Side-chain replacements in a nanobody against a Lokiarchaeota winged helix protein

The starting design was a 116-residue nanobody (VHH), modelled with its three CDR loops and part of its framework against a largely helical face of a winged helix DNA-binding domain-containing protein from Candidatus Lokiarchaeota.

Target sequence: MTTKNSDIKEKMDKIGGIDKIIHSTGRLKIISLLYGIEEADFVFIRGQTGLTWGNLSVQATKLEESGYIKIEKKYKRKKPLTIASLTKEGRLAFEKYRKQMQDVLNQD

Starting nanobody: QVQLQESGGGLVQAGGSLRLSCVASGRSSSIDFAVWFRQAPGKERKFVAAIIVLVTTYAESVKGRFTISRDNAKNTVHLQMNSLKPEDTAVYYCHSLDIDNFKFYWGKGTQVTVSS

Here is the predicted structure of the unmutated complex.
Amino acid sequence: MTTKNSDIKEKMDKIGGIDKIIHSTGRLKIISLLYGIEEADFVFIRGQTGLTWGNLSVQATKLEESGYIKIEKKYKRKKPLTIASLTKEGRLAFEKYRKQMQDVLNQD
Amino acid sequence: QVQLQESGGGLVQAGGSLRLSCVASGRSSSIDFAVWFRQAPGKERKFVAAIIVLVTTYAESVKGRFTISRDNAKNTVHLQMNSLKPEDTAVYYCHSLDIDNFKFYWGKGTQVTVSS
């Protein structure tokens, strides 16, 4: 039951297309982490995802521009922190993405 | 070309445990998206558990008994199966998605047999 790459793209297109903002290794790592814990500072996110600081900044910015996360500067015990949190829109988008991918994998 | 290899199946008494492994050969990246399915003879393939990076999902029939986990250093996904029941008897398949390349990979399955 092996599916070829071209068949996989066709299957994905037929189920309504894939969210290209979420379907990226870096952005998927960030949004899946925030789905589980709702919010985190960038130090924690980098440690959990293994992204470089530059890549984390770029990918988090793309998620924020799409409305999927919110990035805020806050203070915690007088330390400045950059905090990312999952928005309602991001939660729904990730849940849709997850369901679509599970359905595609189940067809094999 | 990447291949998935399941292992860890076998015969076990009800109440026992097994740990299945799904190893990706020829890949340098971690398995970030993986799904376990099972198929009993004459029945449709059924979802068991999925892991998407850090998020896990389970079929209701296995919640609390099965745990899916990932070992990125070895390109391996595990399914820890505890408190096994005869109805868990099936061939267990591991499927994975290479997110960046839109490639699906799957193995040939590993048999799990749970005796009363």

Every structure and binding outcome here was computed, not measured. Numbering runs sequentially along each chain and follows no antibody scheme.

The binder's CDR2, from I52 to V55, lay against target L28, K29, S32, L33, Y35, F94 and R98. In CDR3, I99 rested on target H23, S24 and L28, while D100 hydrogen-bonded to target T25. Binder F33, V35, F37 and F104 gathered around target L105.

1. The first design made the replacement L97->Y in CDR3, where leucine only grazed target H23, M101 and L105. With L97->Y, the binder was predicted to rank below the starting design, which remained the incumbent, or best so far. The variant could not be placed reliably on the target, so its contacts offered no explanation.

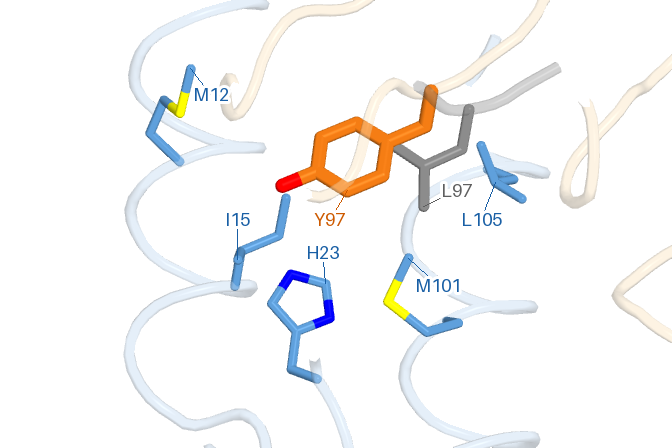
Binder L97->Y near target H23, M101 and L105, with the old side chain gray, the new one orange and target residues blue. Only one of the repeated predictions is pictured each time, with dashes for its possible hydrogen bonds; a bond that most other predictions lack is treated as absent in the text.

2. This design combined I52->L and L54->F in CDR2 with L97->Y. Binder I52 had touched target L28 and R98, binder L54 only target L33, and binder L97 very little. Computed scoring placed the combination far above the incumbent, and all three replacements were carried forward. The new leucine met target L28, F94, Y97 and R98, the phenylalanine spread across target K29, S32, L33, Q48 and T49, and the tyrosine settled on target H23 and M101. Broader packing probably outweighed losses elsewhere, including binder I99's backbone hydrogen bond to target H23, but this design alone could not apportion the credit.

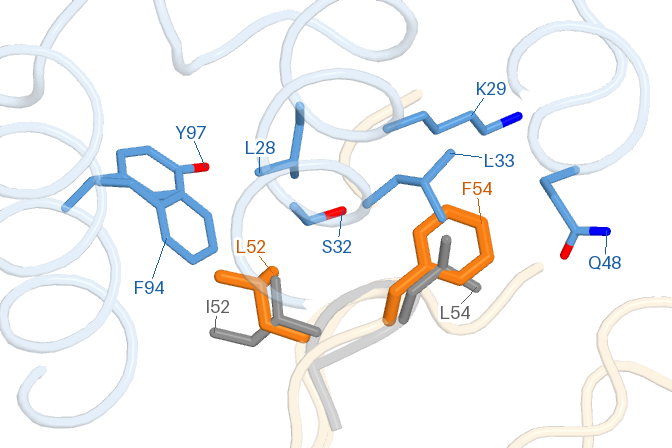
Binder I52->L and L54->F among target L28, K29, S32, L33, Q48, F94 and Y97.

3. Y97->R put a flexible, positive side chain in place of the binder ring lying on target H23 and M101. The variant was predicted to be far less able to bind. No dependable pose emerged; possibly a charge was poorly tolerated against this partly nonpolar patch.

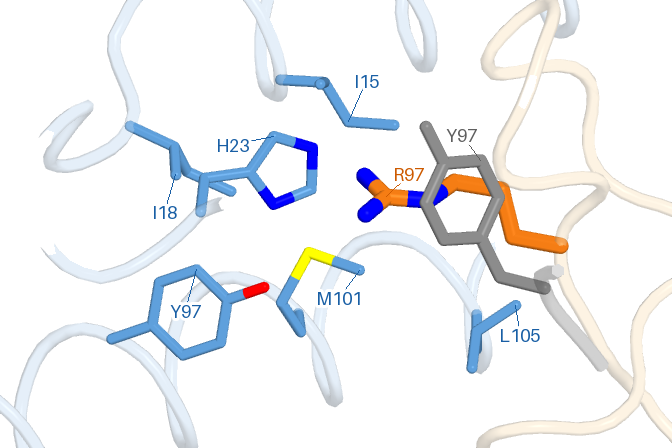
Binder Y97->R laid onto the earlier design's pose, near target H23, M101 and L105.

4. F104->S removed a CDR3 ring that contacted target K11, M12, V104 and L105. In sum, the prediction was a setback. Serine touched only target I8, and although binder F37, Y97 and K103 picked up contacts, binder W106 lost its own with target I8. In this setting, the small polar side chain apparently could not make up for the nonpolar surface the ring had covered.

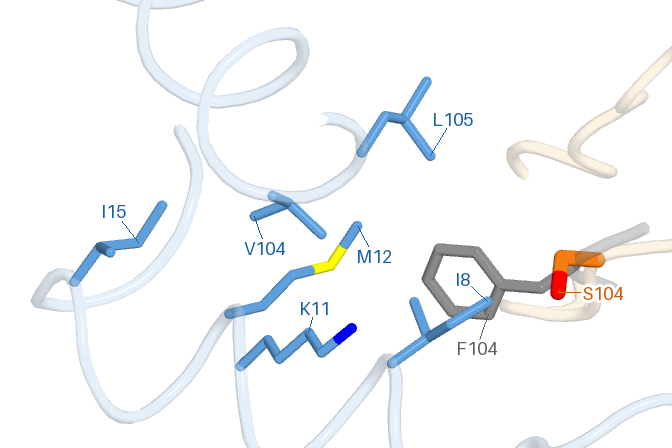
Binder F104->S beside target I8, K11, M12, V104 and L105.

5. F54->I, Y97->D and I99->L came together. The phenylalanine had covered target K29, S32, L33, Q48 and T49, the tyrosine target H23 and M101, and the isoleucine target L28. With these replacements, the binder was expected to rank far below the incumbent. Its placement was uncertain, and although losing two aromatic rings was a plausible cause, no single replacement could be blamed.

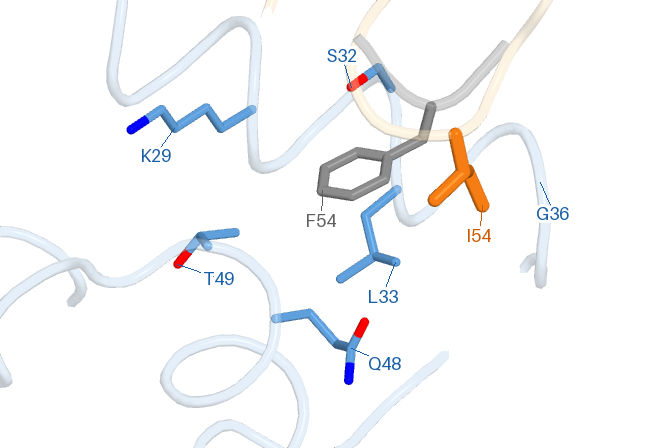
Binder F54->I with target K29, S32, L33, Q48 and T49.

6. V53->A trimmed a CDR2 side chain resting on target L28 and K29. Scoring of the model put it above the incumbent, and it was kept. Alanine held the same contacts, while its neighbour F54 gained a backbone hydrogen bond to target S32; binder W106 slipped off target I8. Removing valine's branches probably let the loop seat more closely against the helix.

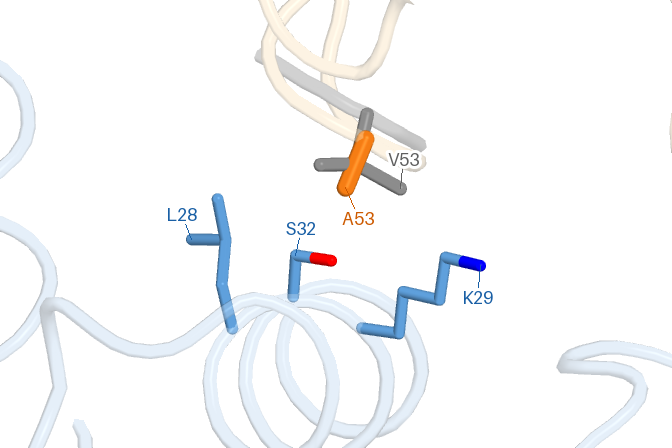
Binder V53->A next to target L28, K29 and S32.

7. F54->L restored the original leucine where the ring spanned target K29, S32, L33, Q48 and T49. This was predicted to leave the nanobody far less able to bind. Leucine reached only target L33, and the backbone hydrogen bond to target S32 disappeared, though binder D32 gained one to target T25. This isolated reversal suggested that phenylalanine's reach had mattered considerably in design 2.

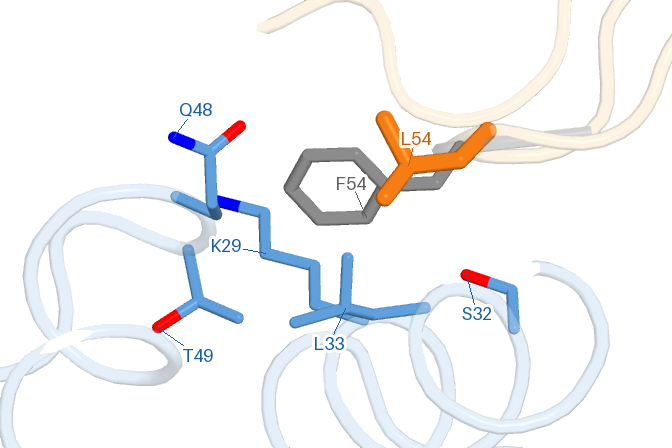
Binder F54->L facing target K29, S32, L33, Q48 and T49.

8. D100->H replaced the CDR3 aspartate that hydrogen-bonded to target T25. The computed verdict was a large setback. The variant had no trustworthy pose, but a bulkier imidazole would plausibly struggle to reproduce the hydrogen-bonding geometry of a compact carboxylate.

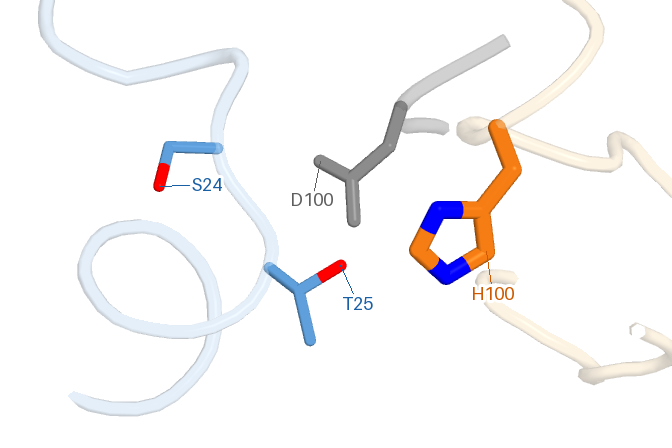
Binder D100->H laid onto the earlier design's pose, beside target S24 and T25.

9. F54->Y added a hydroxyl to the ring covering target K29, S32, L33, Q48 and T49. With tyrosine, the binder was predicted to rank far below the incumbent. The ring still touched target K29, S32 and L33, and the residue hydrogen-bonded to the backbone of target Q48. However, packing against target Q48 and T49 was lost, as was the backbone bond to target S32. The site seemed to have little room for a polar tip.

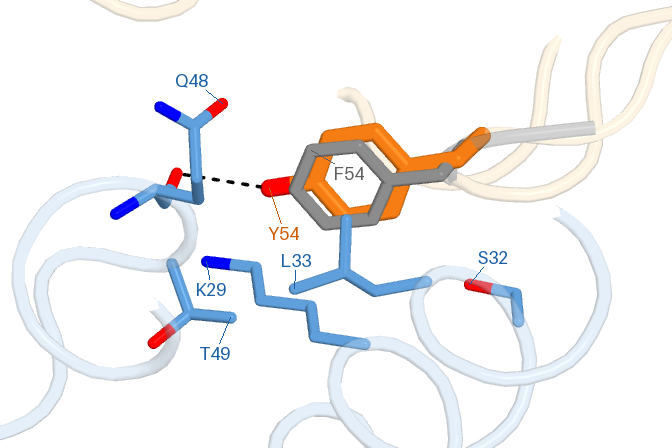
Binder F54->Y among target K29, S32, L33, Q48 and T49.

10. T57->L exchanged a CDR2 threonine, hydrogen-bonded to target R98 and Q102, for a larger nonpolar residue. Computed scoring set it above the incumbent, which it replaced. Leucine lay against target R98, M101 and Q102. Binder L52 moved from target L28 and Y97 to M101, binder F47 took over from F33 on target L105, and binder D32 gained packing against target K29. Covering methionine and the aliphatic stems of arginine and glutamine was probably worth more than hydrogen bonds that water could also supply.

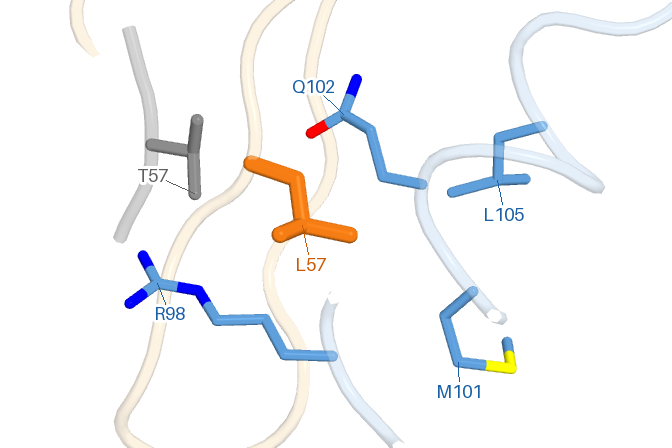
Binder T57->L alongside target R98, M101, Q102 and L105.

11. I31->D introduced a negative charge at a CDR1 position with no consistent target contact. The variant was expected to be much less able to bind. Aspartate touched target T25 and formed a salt bridge with target K29, but the pose shifted: binder D32 lost its own salt bridge and packing with that lysine, and binder L52 left target M101. The new carboxylate apparently competed for a partner already taken.

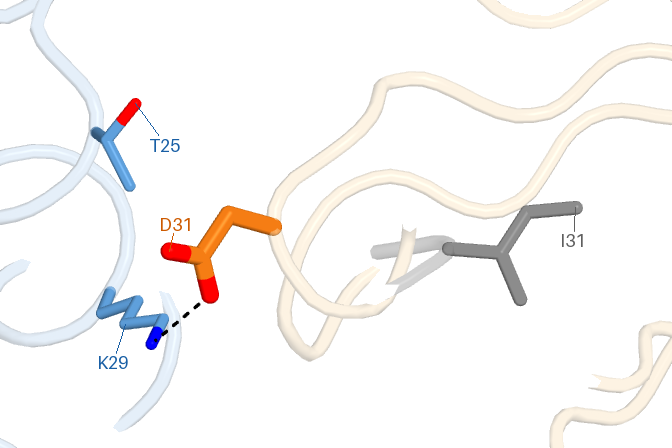
Binder I31->D near target T25 and K29, with the old binder laid onto the new pose.

12. I99->T placed a smaller, polar residue in CDR3, where isoleucine leaned on target H23 and S24. Overall, the prediction was a setback. Threonine kept only the contact with target H23, suggesting that isoleucine's extra nonpolar bulk helped cover this target loop.

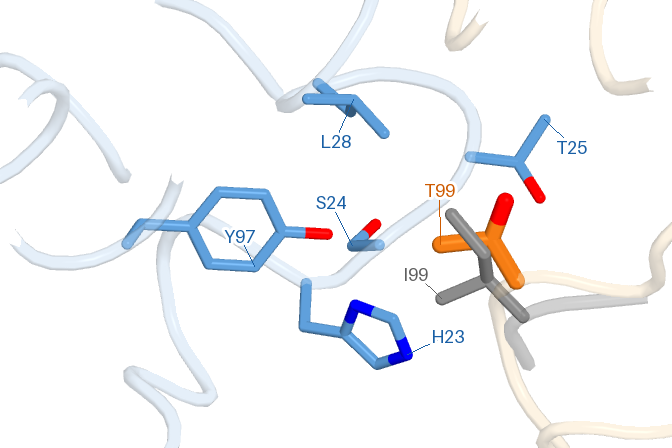
Binder I99->T by target H23, S24, T25 and L28.

13. F104->S was made on the current incumbent, where the phenylalanine touched target I8 and made a backbone hydrogen bond to target N5. With serine, the binder was predicted to rank above the incumbent, and the replacement was carried forward. Serine merely brushed target I8 and K9, so the contacts did not explain the gain. The ring had already left the patch it covered in design 4, however, which may have made it cheaper to remove.

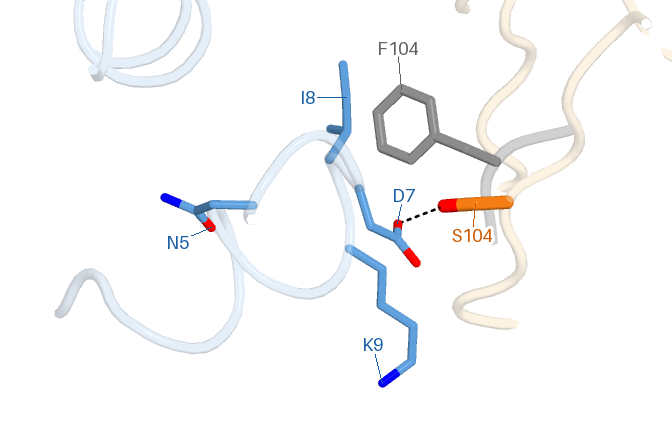
Binder F104->S with target N5, D7, I8 and K9.

14. Y58->L changed a CDR2 residue whose backbone hydrogen-bonded to target Q102. Scoring of the model placed it about level with the incumbent, and tyrosine stayed. Leucine preserved the bond, as one might expect of an interaction made by the main chain.

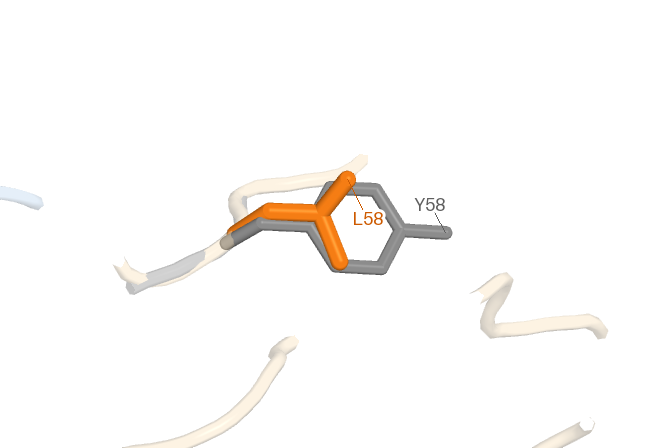
Binder Y58->L, with no target residue close enough to be drawn.

15. F54->H put a smaller, more polar ring at the position covering target K29, S32, L33, Q48 and T49. This variant was predicted to bind far less well. It could not be positioned with confidence, but the result suggested that aromatic character alone was insufficient here.

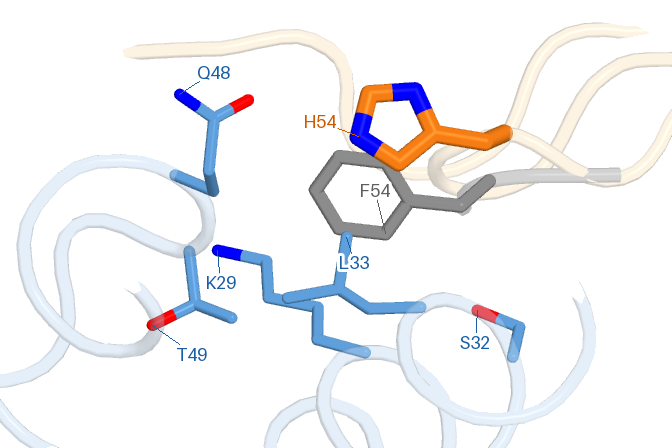
Binder F54->H laid onto the earlier design's pose, near target K29, S32, L33, Q48 and T49.

16. A53->V returned valine to the position touching target L28 and K29. The computed result was a large setback. Valine kept those contacts and binder V55 gained one with target S32, but binder F54 lost its backbone bond to that serine and its contact with target T49. Binder D32 also lost packing against target K29. As in design 6, bulk here seemed to act through its neighbours.

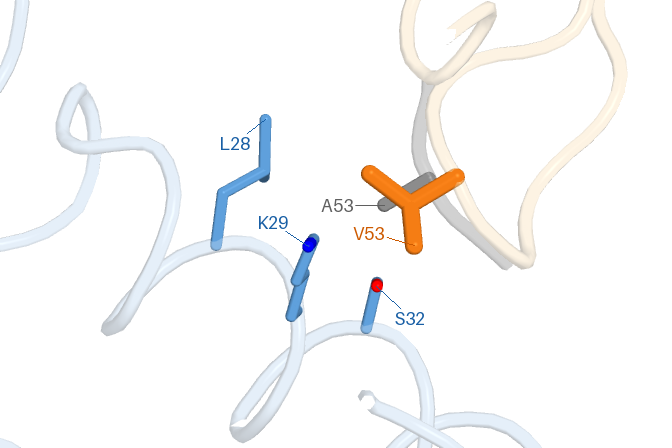
Binder A53->V beside target L28, K29 and S32.

17. D100->L removed the carboxylate from a residue that lay against target T25 and hydrogen-bonded to its backbone and side chain. With leucine, the binder was expected to rank far below the incumbent. Leucine scarcely reached target T25, the pose shifted, binder F33 and L57 left target M101, and binder F37 left target I8. Aspartate's hydrogen bonds probably helped orient the whole nanobody.

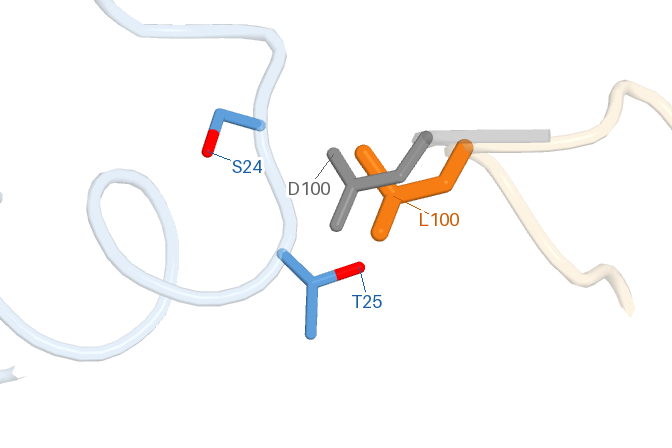
Binder D100->L next to target S24 and T25.

18. Y58->N put a small polar residue at the position whose backbone bonded to target Q102. Computed scoring left it roughly level with the incumbent, and it was not adopted. The bond persisted, as it had with leucine, implying that this side chain contributed little.

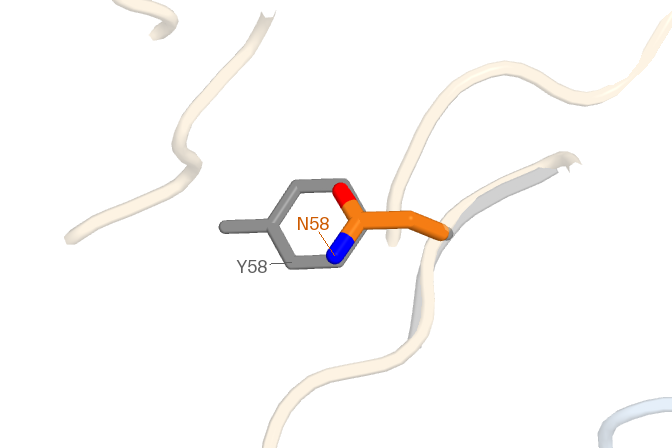
Binder Y58->N, with no target residue near enough to appear.

19. F54->I, on its own, substituted a branched aliphatic side chain for the ring on target K29, S32, L33, Q48 and T49. The variant was predicted to be far less able to bind. Isoleucine touched only target S32 and L33 and lacked the backbone hydrogen bond. Like leucine, it appeared too short to span the site.

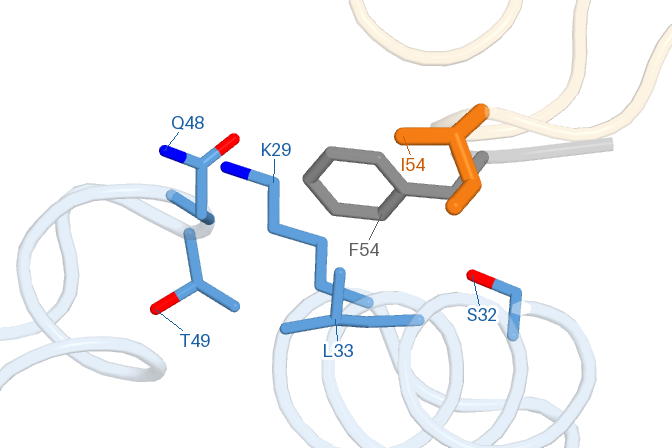
Binder F54->I against target K29, S32, L33, Q48 and T49.

The best design overall was design 13, carrying I52->L, V53->A, L54->F, T57->L, L97->Y and F104->S. It was predicted to bind far better than the start, and its interface was modelled with confidence.

Final nanobody: QVQLQESGGGLVQAGGSLRLSCVASGRSSSIDFAVWFRQAPGKERKFVAAILAFVTLYAESVKGRFTISRDNAKNTVHLQMNSLKPEDTAVYYCHSYDIDNFKSYWGKGTQVTVSS

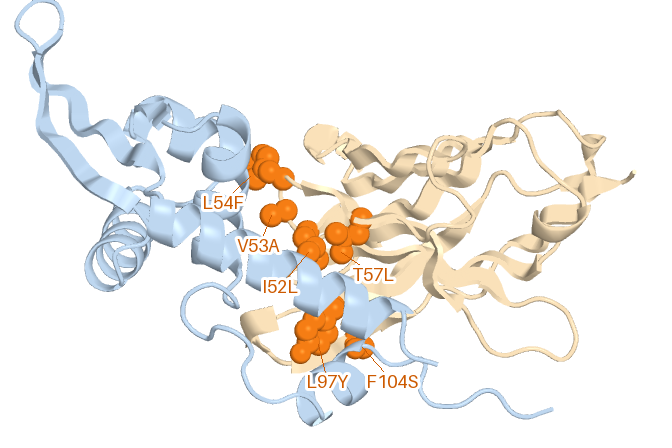
The whole final complex, with the target pale blue, the binder pale orange and side chains that differ from the start as orange spheres.

Against this target, the predictions favored a closely seated, nonpolar CDR2. Binder position 54 needed phenylalanine to reach from target K29, S32 and L33 across to Q48 and T49; leucine, isoleucine, tyrosine and histidine all fell far short. Alanine at binder 53 apparently let that residue settle, and leucine at binder 57 covered target R98, M101 and Q102. In CDR3, the predictions favored aspartate at 100 for hydrogen bonding to target T25, and isoleucine at 99 against target H23 and S24. Binder L52 and Y97 were retained without being shown to help on their own.

The models argued against arginine at binder 97, histidine or leucine at binder 100, and an acid at binder 31 that competed with binder D32 for target K29. Binder position 58 tolerated quite different side chains, while serine at binder 104 was favored only in a background where the phenylalanine no longer covered target M12, V104 and L105.